Mutating a nanobody against a small secreted protein from leotiomyceta

The target is a small secreted protein from leotiomyceta, possibly a single domain of it: MQFSTTVLAILATAGTSFAAPAPVPDVAVSKMVSNAQWTIRDFKRQCANGSCSFTYAIDNGATVTGCAYSVAANGGKSADQTDYSNIKCGDYTIGSGWSGQFGPGNGFTTLSVVDSSRKIIYPSYSDATIANAGNGPVKPDQSYTPAQL

The starting nanobody, numbered sequentially rather than by an antibody scheme: DVQLVESGGGLVQPGGSLRLSCAASGFTSDRYIMGWFRQAPGKEREFIGAIISINSTIYYAVSEKGRFTISRDNSKNTLYLQMNSLRPEDTAVYYCAAARFDDTHGPYDDINYWGQGTLVTVSS

Backbone model:
Amino acid sequence: MQFSTTVLAILATAGTSFAAPAPVPDVAVSKMVSNAQWTIRDFKRQCANGSCSFTYAIDNGATVTGCAYSVAANGGKSADQTDYSNIKCGDYTIGSGWSGQFGPGNGFTTLSVVDSSRKIIYPSYSDATIANAGNGPVKPDQSYTPAQL
Amino acid sequence: DVQLVESGGGLVQPGGSLRLSCAASGFTSDRYIMGWFRQAPGKEREFIGAIISINSTIYYAVSEKGRFTISRDNSKNTLYLQMNSLRPEDTAVYYCAAARFDDTHGPYDDINYWGQGTLVTVSS
Repeated sequence: MQFSTTVLAILATAGTSFAAPAPVPDVAVSKMVSNAQWTIRDFKRQCANGSCSFTYAIDNGATVTGCAYSVAANGGKSADQTDYSNIKCGDYTIGSGWSGQFGPGNGFTTLSVVDSSRKIIYPSYSDATIANAGNGPVKPDQSYTPAQL
Repeated sequence: DVQLVESGGGLVQPGGSLRLSCAASGFTSDRYIMGWFRQAPGKEREFIGAIISINSTIYYAVSEKGRFTISRDNSKNTLYLQMNSLRPEDTAVYYCAAARFDDTHGPYDDINYWGQGTLVTVSS
């Protein structure tokens, strides 16, 4: 009779009846995160020697992701006027376009910031706004409601 | 087809105010930039300011120092230019303009659409 007790104890510990309760439904968490605004924090562009460095953070309300990358002058355009795409920052993919359509001195940059769930924002900064920040980040930080692609 | 119609121009005394309107029609999406330009006699068109529809960012020309305000009525697809403390050098034809906006890269190209303009005269 004693070997039956040992076998039952082993079988009882292998049972599936002790699974933890399911976590809070992912749908509710996803809706809360997907409705949160994304904030671009401390956007900075510093240009020297034919290259611009970019630093900022993407705050989606749940996670803060740091971005840092450099862009060289290309195609007869200065580095601050050079378009780029496919920059990776954690879960995000970054693209950028510069436009001079408003005339001399009124150039501006628009980013595309898209996450793995295909949510996207379009942060925009004028050349004047960046220049007024000097060597520091653009303030105040800007927030955007993401759209679904 | 896209049409932009300006209104609200006229004669105003120095120090006065005017509000210009631009009614837009014929857009098939909300992905555009709308803005104001002006052209004084014998001069090139000069940028005043613009709004990017998809992120609601407003830009002003570096030369505009707080006398002009751009706003939009979302329900009417109408762009406004509030002009205060008007001076004789503000005398010009004022144009509403629009450009397309690419979802992937934002603005790329030249202004695609122009209104016919509305004349503002600032005179004593």

All structures and binding effects described here are computed, and would have to be confirmed by experiment.

1. H105G/G106R, in CDR3, gives higher predicted affinity than the starting nanobody and becomes the parent for the next round. Where G106 makes no lasting contact, arginine lies against target D83, S96 and G97 and hydrogen-bonds to the backbone of Y84 and S96. Its positive charge plausibly suits the acidic D83. Binder position 105 only grazes the target before and after, but glycine may help the loop bend, so neither mutation can take sole credit.

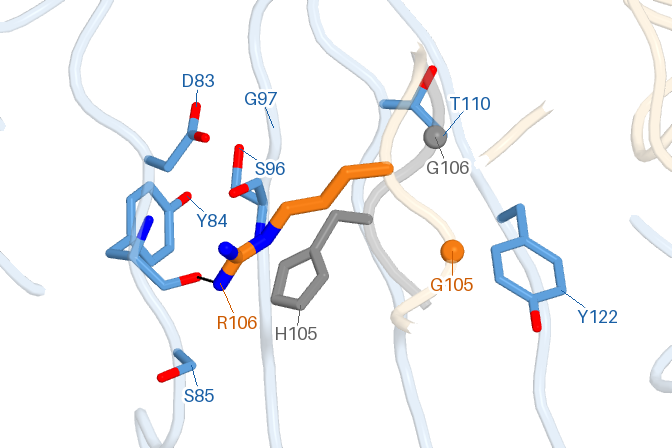
G106R and H105G near target D83, Y84, S96, G97 and Y122, with old side chains gray, new ones orange and target residues blue. Here and below, any dashes link polar atoms that lie close in one sampled model; only those that persist from model to model count as bonds in the text.

2. T104D/Y108S, also in CDR3, raises predicted affinity and is carried forward. Unlike threonine, D104 brushes target S112, while binder position 108 keeps its backbone hydrogen bonds to target S99 and Q101. Binder Y59 also regains a contact with target F108 lost in round 1. These small changes do not clearly explain the gain.

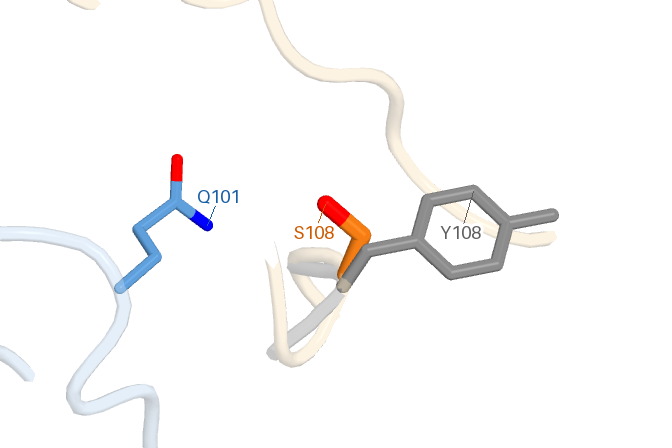
Y108S beside target Q101.

3. With D104H/R106Y, predicted affinity is lower, and the parent stays. Tyrosine preserves the hydrogen bonds to the target backbone but leaves D83, and H104 loses the light touch on target S112. Giving up a positive charge beside D83 is one possible cause.

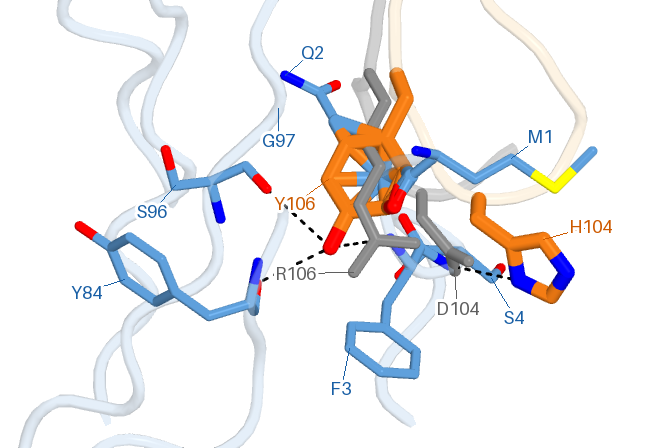
R106Y and D104H with target Y84, S96 and G97.

4. I33M/G105K makes predicted affinity much lower. In CDR1, I33 rests against target F102 and F108, whereas methionine reaches only F102. K105 scarcely meets the target, and the nanobody shifts, losing hydrogen bonds to the target backbone at Y84 and S126. A new salt bridge from binder R106 to target D83 evidently does not compensate.

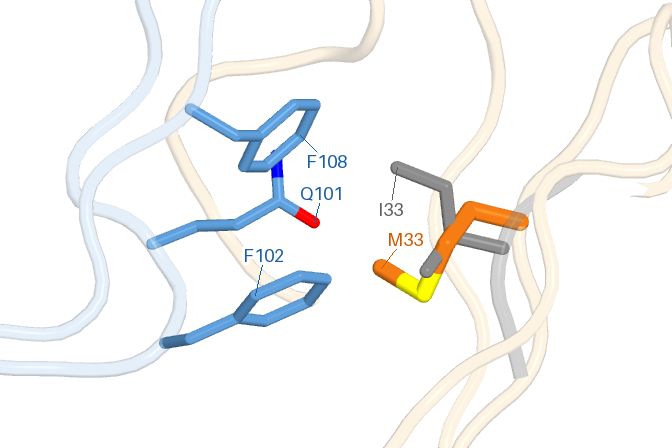
I33M near target Q101, F102 and F108.

5. For I33H/S108F, predicted affinity falls far below the parent's. H33 hydrogen-bonds to target Q101 and still meets F102, but loses target F108. The backbone bonds from binder position 108 persist. Together with round 4, this suggests that branched, nonpolar isoleucine fits the target's phenylalanines especially well, although neither round isolates it.

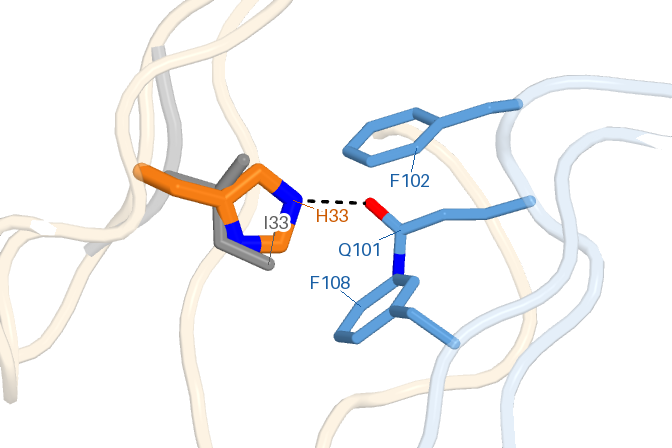
I33H near target Q101, F102 and F108, with the old binder laid onto the new pose.

6. R106L/D109F lowers predicted affinity sharply. Leucine lacks arginine's hydrogen bonds and its contact with target D83. Binder position 109, formerly a marginal CDR3 contact, now presses a ring against target S99, F108 and T110, while binder I33, I52 and N55 lose contacts with target F102, F108 and S124, respectively. The added hydrophobic contact may come at the expense of the existing fit.

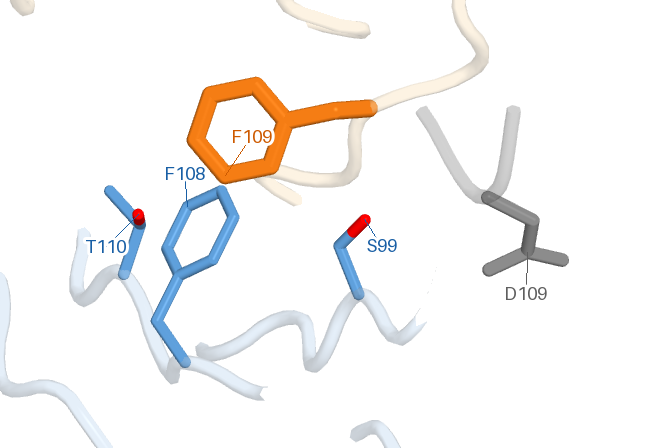
D109F near target S99, F108 and T110, with the old binder superposed on the new pose.

7. Y59W/D104Q leaves predicted affinity about unchanged and is not adopted. In CDR2, tryptophan covers the same target residues as tyrosine (F108, S124, Y125 and S126) without its hydrogen bonds. Q104 skims target S112 as aspartate does. A broad aromatic surface may therefore be the main requirement at binder position 59.

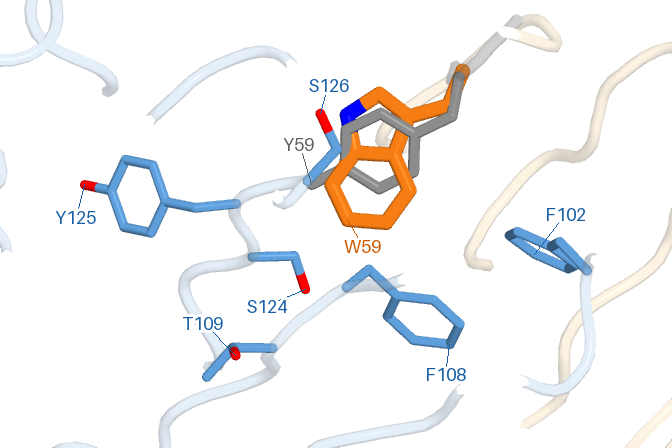
Y59W with target F108, S124, Y125 and S126.

8. I52V/D104S yields lower predicted affinity. Valine, one carbon smaller, no longer reaches target F108 from CDR2, and binder Y59 loses hydrogen bonds to the backbone of target S124 and S126. Because S104 retains the faint contact with target S112, the shortened side chain at 52 seems the likelier cause.

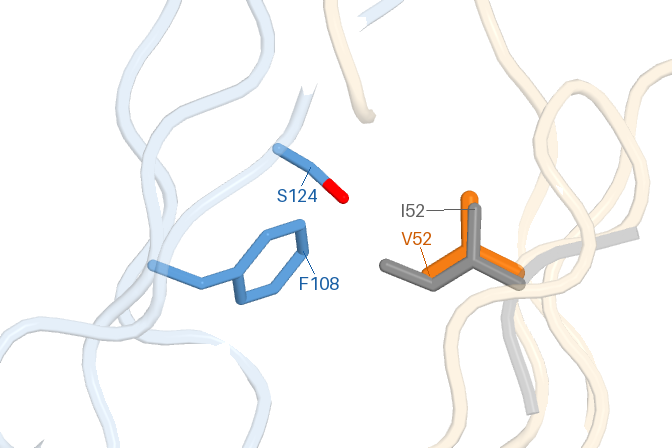
I52V beside target F108 and S124.

9. Predicted affinity is lower with R31G/D110R. Glycine removes the CDR1 hydrogen bond to target Y122, while binder position 110 in CDR3 only grazes target Q101 with either side chain. The lost bond may matter, though the charge reversal could also contribute.

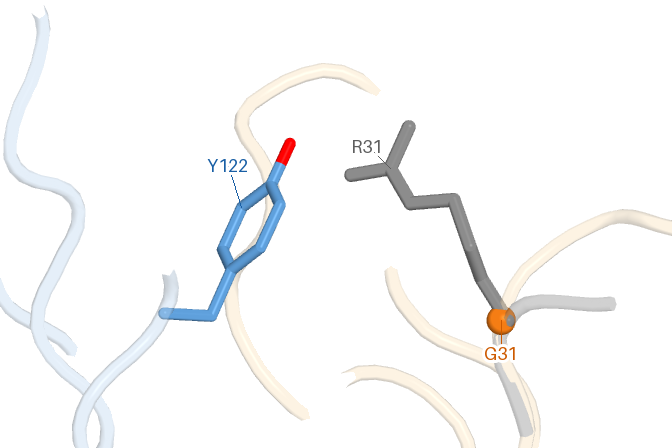
R31G beside target Y122.

10. R106H alone lowers predicted affinity. Histidine sits against target S96 and G97 and keeps the bond to the S96 backbone, but gives up D83 and the bond to Y84. This single mutation supports a preference for arginine, probably for its reach and charge.

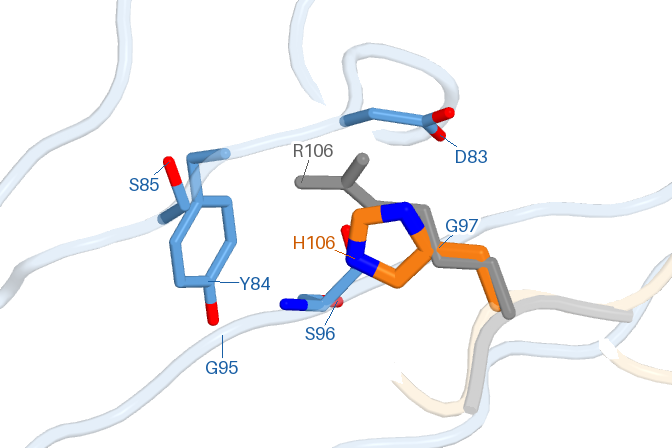
R106H with target D83, Y84, S96 and G97.

11. A99S/S108G, in CDR3, has about the same predicted affinity as the parent, which is retained. The new serine turns a glancing contact with target Q101 into a hydrogen bond, with no net benefit for the pair. Binder G108 still bonds to target S99 and Q101 through its backbone, which may be why the side chain seems dispensable.

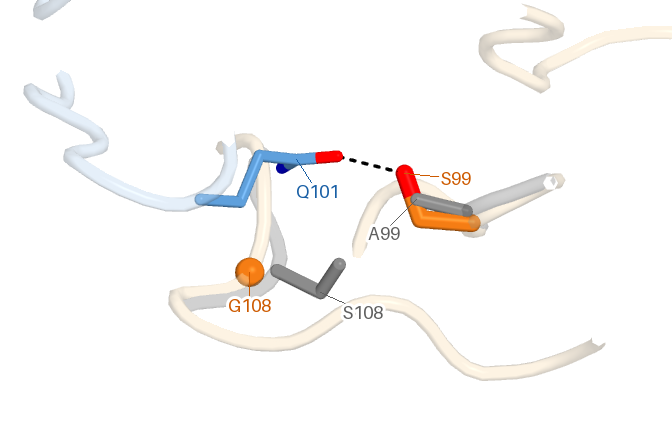
S108G and A99S around target Q101.

12. D104Y/P107F results in lower predicted affinity. Binder P107 nestles against target G97, S99 and F108, and phenylalanine trades G97 for T110. The CDR3 backbone gains hydrogen bonds to target S96, G97, S112 and Y122, but binder R31, Y59 and R106 lose others. With gains and losses mixed, the contacts offer no clear explanation.

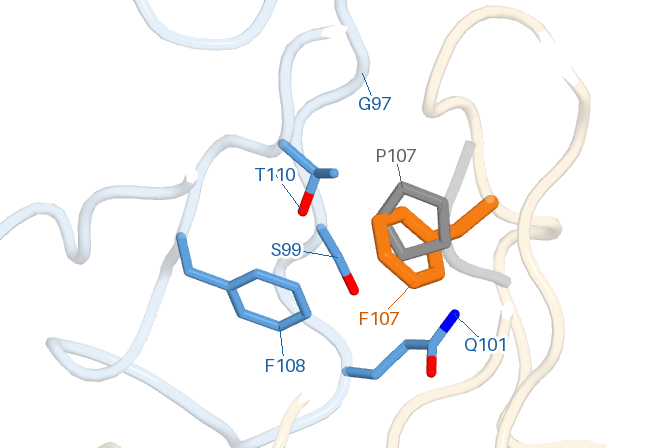
P107F among target G97, S99, F108 and T110.

13. With A50V/Y59R, predicted affinity is far lower. Framework position 50 touches target F102 as either alanine or valine. R59, however, only skims target Y125 and S126, forfeiting tyrosine's close fit and hydrogen bonds along that strand, which is the more likely source of the loss.

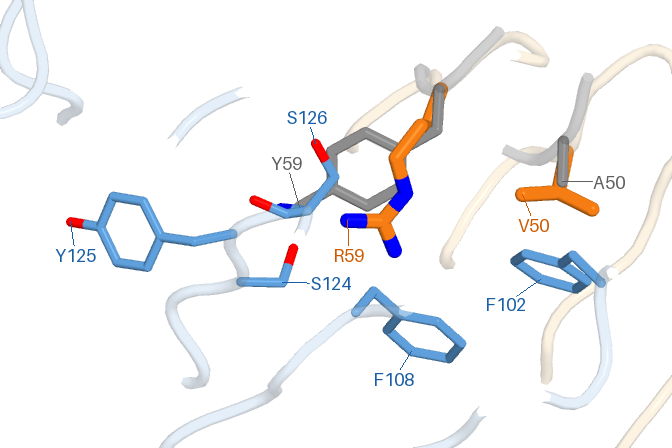
Y59R and A50V with target F102, F108, S124, Y125 and S126.

14. P107N by itself lowers predicted affinity greatly. Asparagine hydrogen-bonds to target S99 and Q101 but abandons proline's contacts with G97, S99 and F108. Even with a new salt bridge between binder D109 and target K77, polar interactions appear a poor substitute for covering this patch.

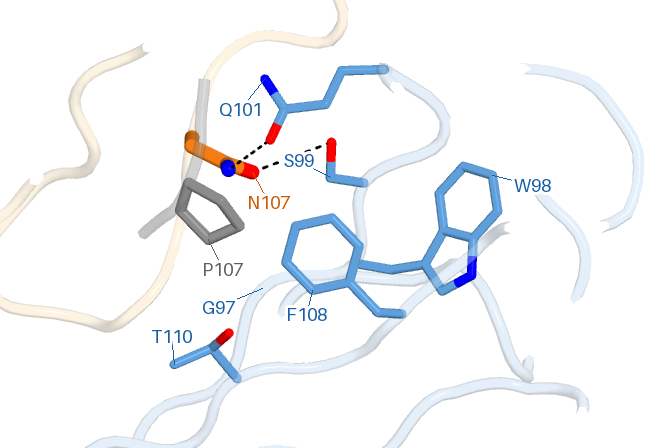
P107N among target G97, S99, Q101 and F108.

15. N55V/P107L gives much lower predicted affinity. In CDR2, valine still touches target Y144 but cannot reproduce asparagine's hydrogen bonds to S124 and the Y122 backbone. L107 meets target Q101 and F108, leaving G97 and S99. Either loss could account for the drop.

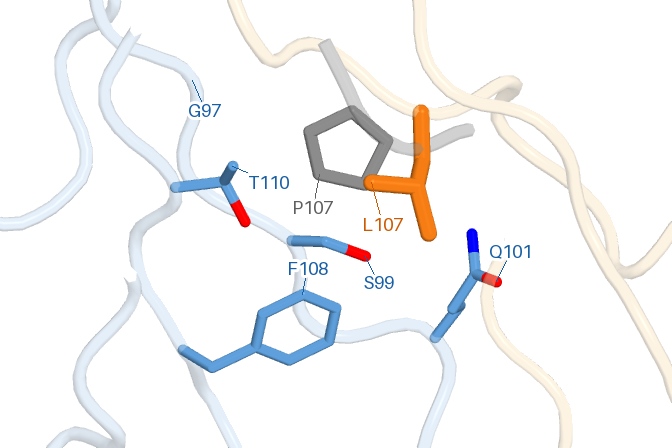
P107L among target G97, S99, Q101 and F108.

16. Predicted affinity drops with Y59V/G105N. Of the target residues that tyrosine covers, valine retains only S126, and it makes no hydrogen bonds. N105 gains a firmer contact with target Y122, and binder R106 forms a salt bridge with D83. The net loss is consistent with a need for a large ring at binder position 59.

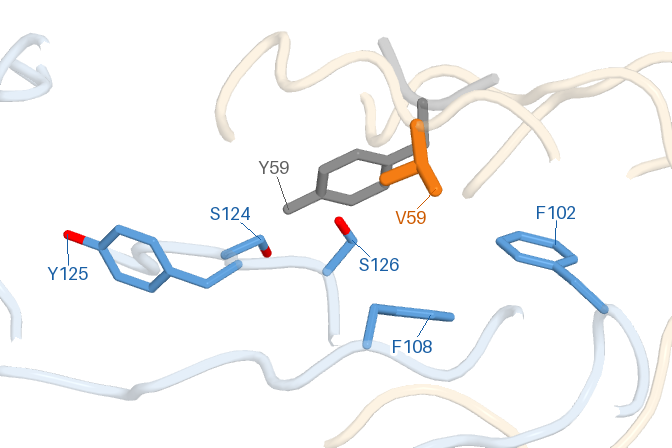
Y59V with target F108, S124, Y125 and S126.

17. G105A/R106P leaves predicted affinity far lower. Neither new residue stays in contact with the target, so arginine's interactions with D83, Y84, S96 and G97 disappear. Both mutations also restrict the backbone, which may hinder the fit of CDR3.

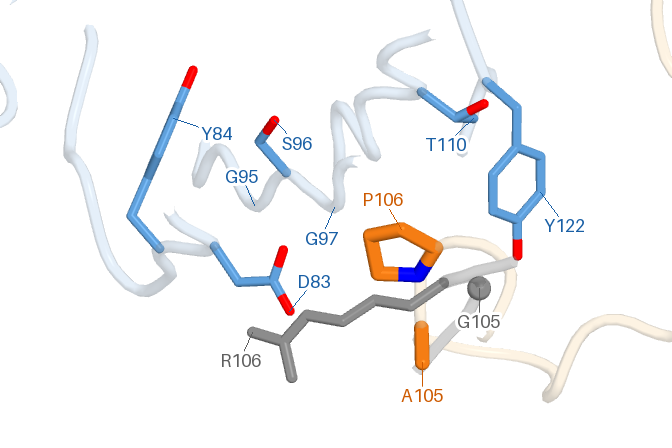
R106P and G105A near target D83, Y84, S96, G97 and Y122.

18. P107H gives higher predicted affinity and is kept. Histidine preserves proline's contacts with target G97, S99 and F108 and adds a hydrogen bond to T110. Phenylalanine, asparagine and leucine all lose G97, so covering the whole patch while adding a polar bond may be what distinguishes it. Nearby, binder F101 settles against target Y122, and the backbones of D103 and D104 bond to target Y122 and S96. In exchange, binder R31 loses its bond to Y122, and Y59 its contact with target F108 and bond to S126.

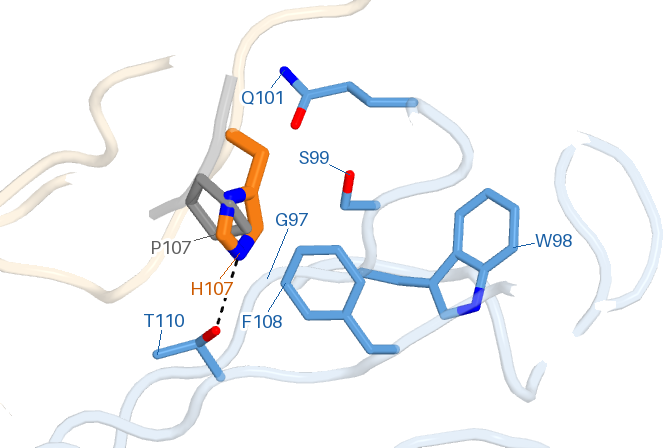
P107H among target G97, S99, F108 and T110.

The best design carries T104D/H105G/G106R/P107H/Y108S, from rounds 1, 2 and 18. Its predicted affinity is much higher than that of the starting nanobody, and its interface is modelled with confidence.

Its sequence: DVQLVESGGGLVQPGGSLRLSCAASGFTSDRYIMGWFRQAPGKEREFIGAIISINSTIYYAVSEKGRFTISRDNSKNTLYLQMNSLRPEDTAVYYCAAARFDDDGRHSDDINYWGQGTLVTVSS

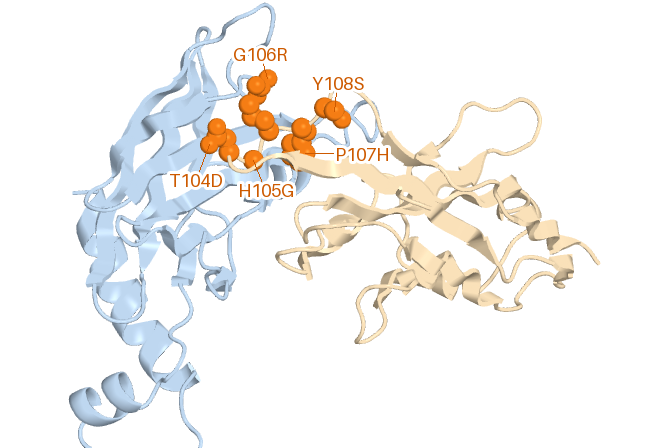
The final complex, with the target pale blue, the binder pale orange and side chains that differ from the start as orange spheres.

The predictions favor a binder whose CDR3 lies along the target strand from S96 to S99. Position 106 does best with long, positively charged arginine beside target D83, and position 107 with histidine, a compact ring that covers target G97, S99 and F108 while bonding to T110. Binder positions 104, 105 and 108 act largely through their backbones. Glycine appears preferable at 105, whereas 104 and 108 seem more tolerant, though all three are changed only in paired mutations.

Elsewhere, the modelled interface surrounds target F102 with nonpolar binder residues I33, F37, F47 and A50. Along target Y122 to S126, the predictions favor a large aromatic residue at binder position 59 and probably a hydrogen-bonding one at 55. Paired mutations also support keeping R31, I33 and I52. The changes to avoid, on these predictions, are replacing R106, removing the ring at 59, and adding hydrogen bonds or hydrophobic bulk at the cost of an existing close fit.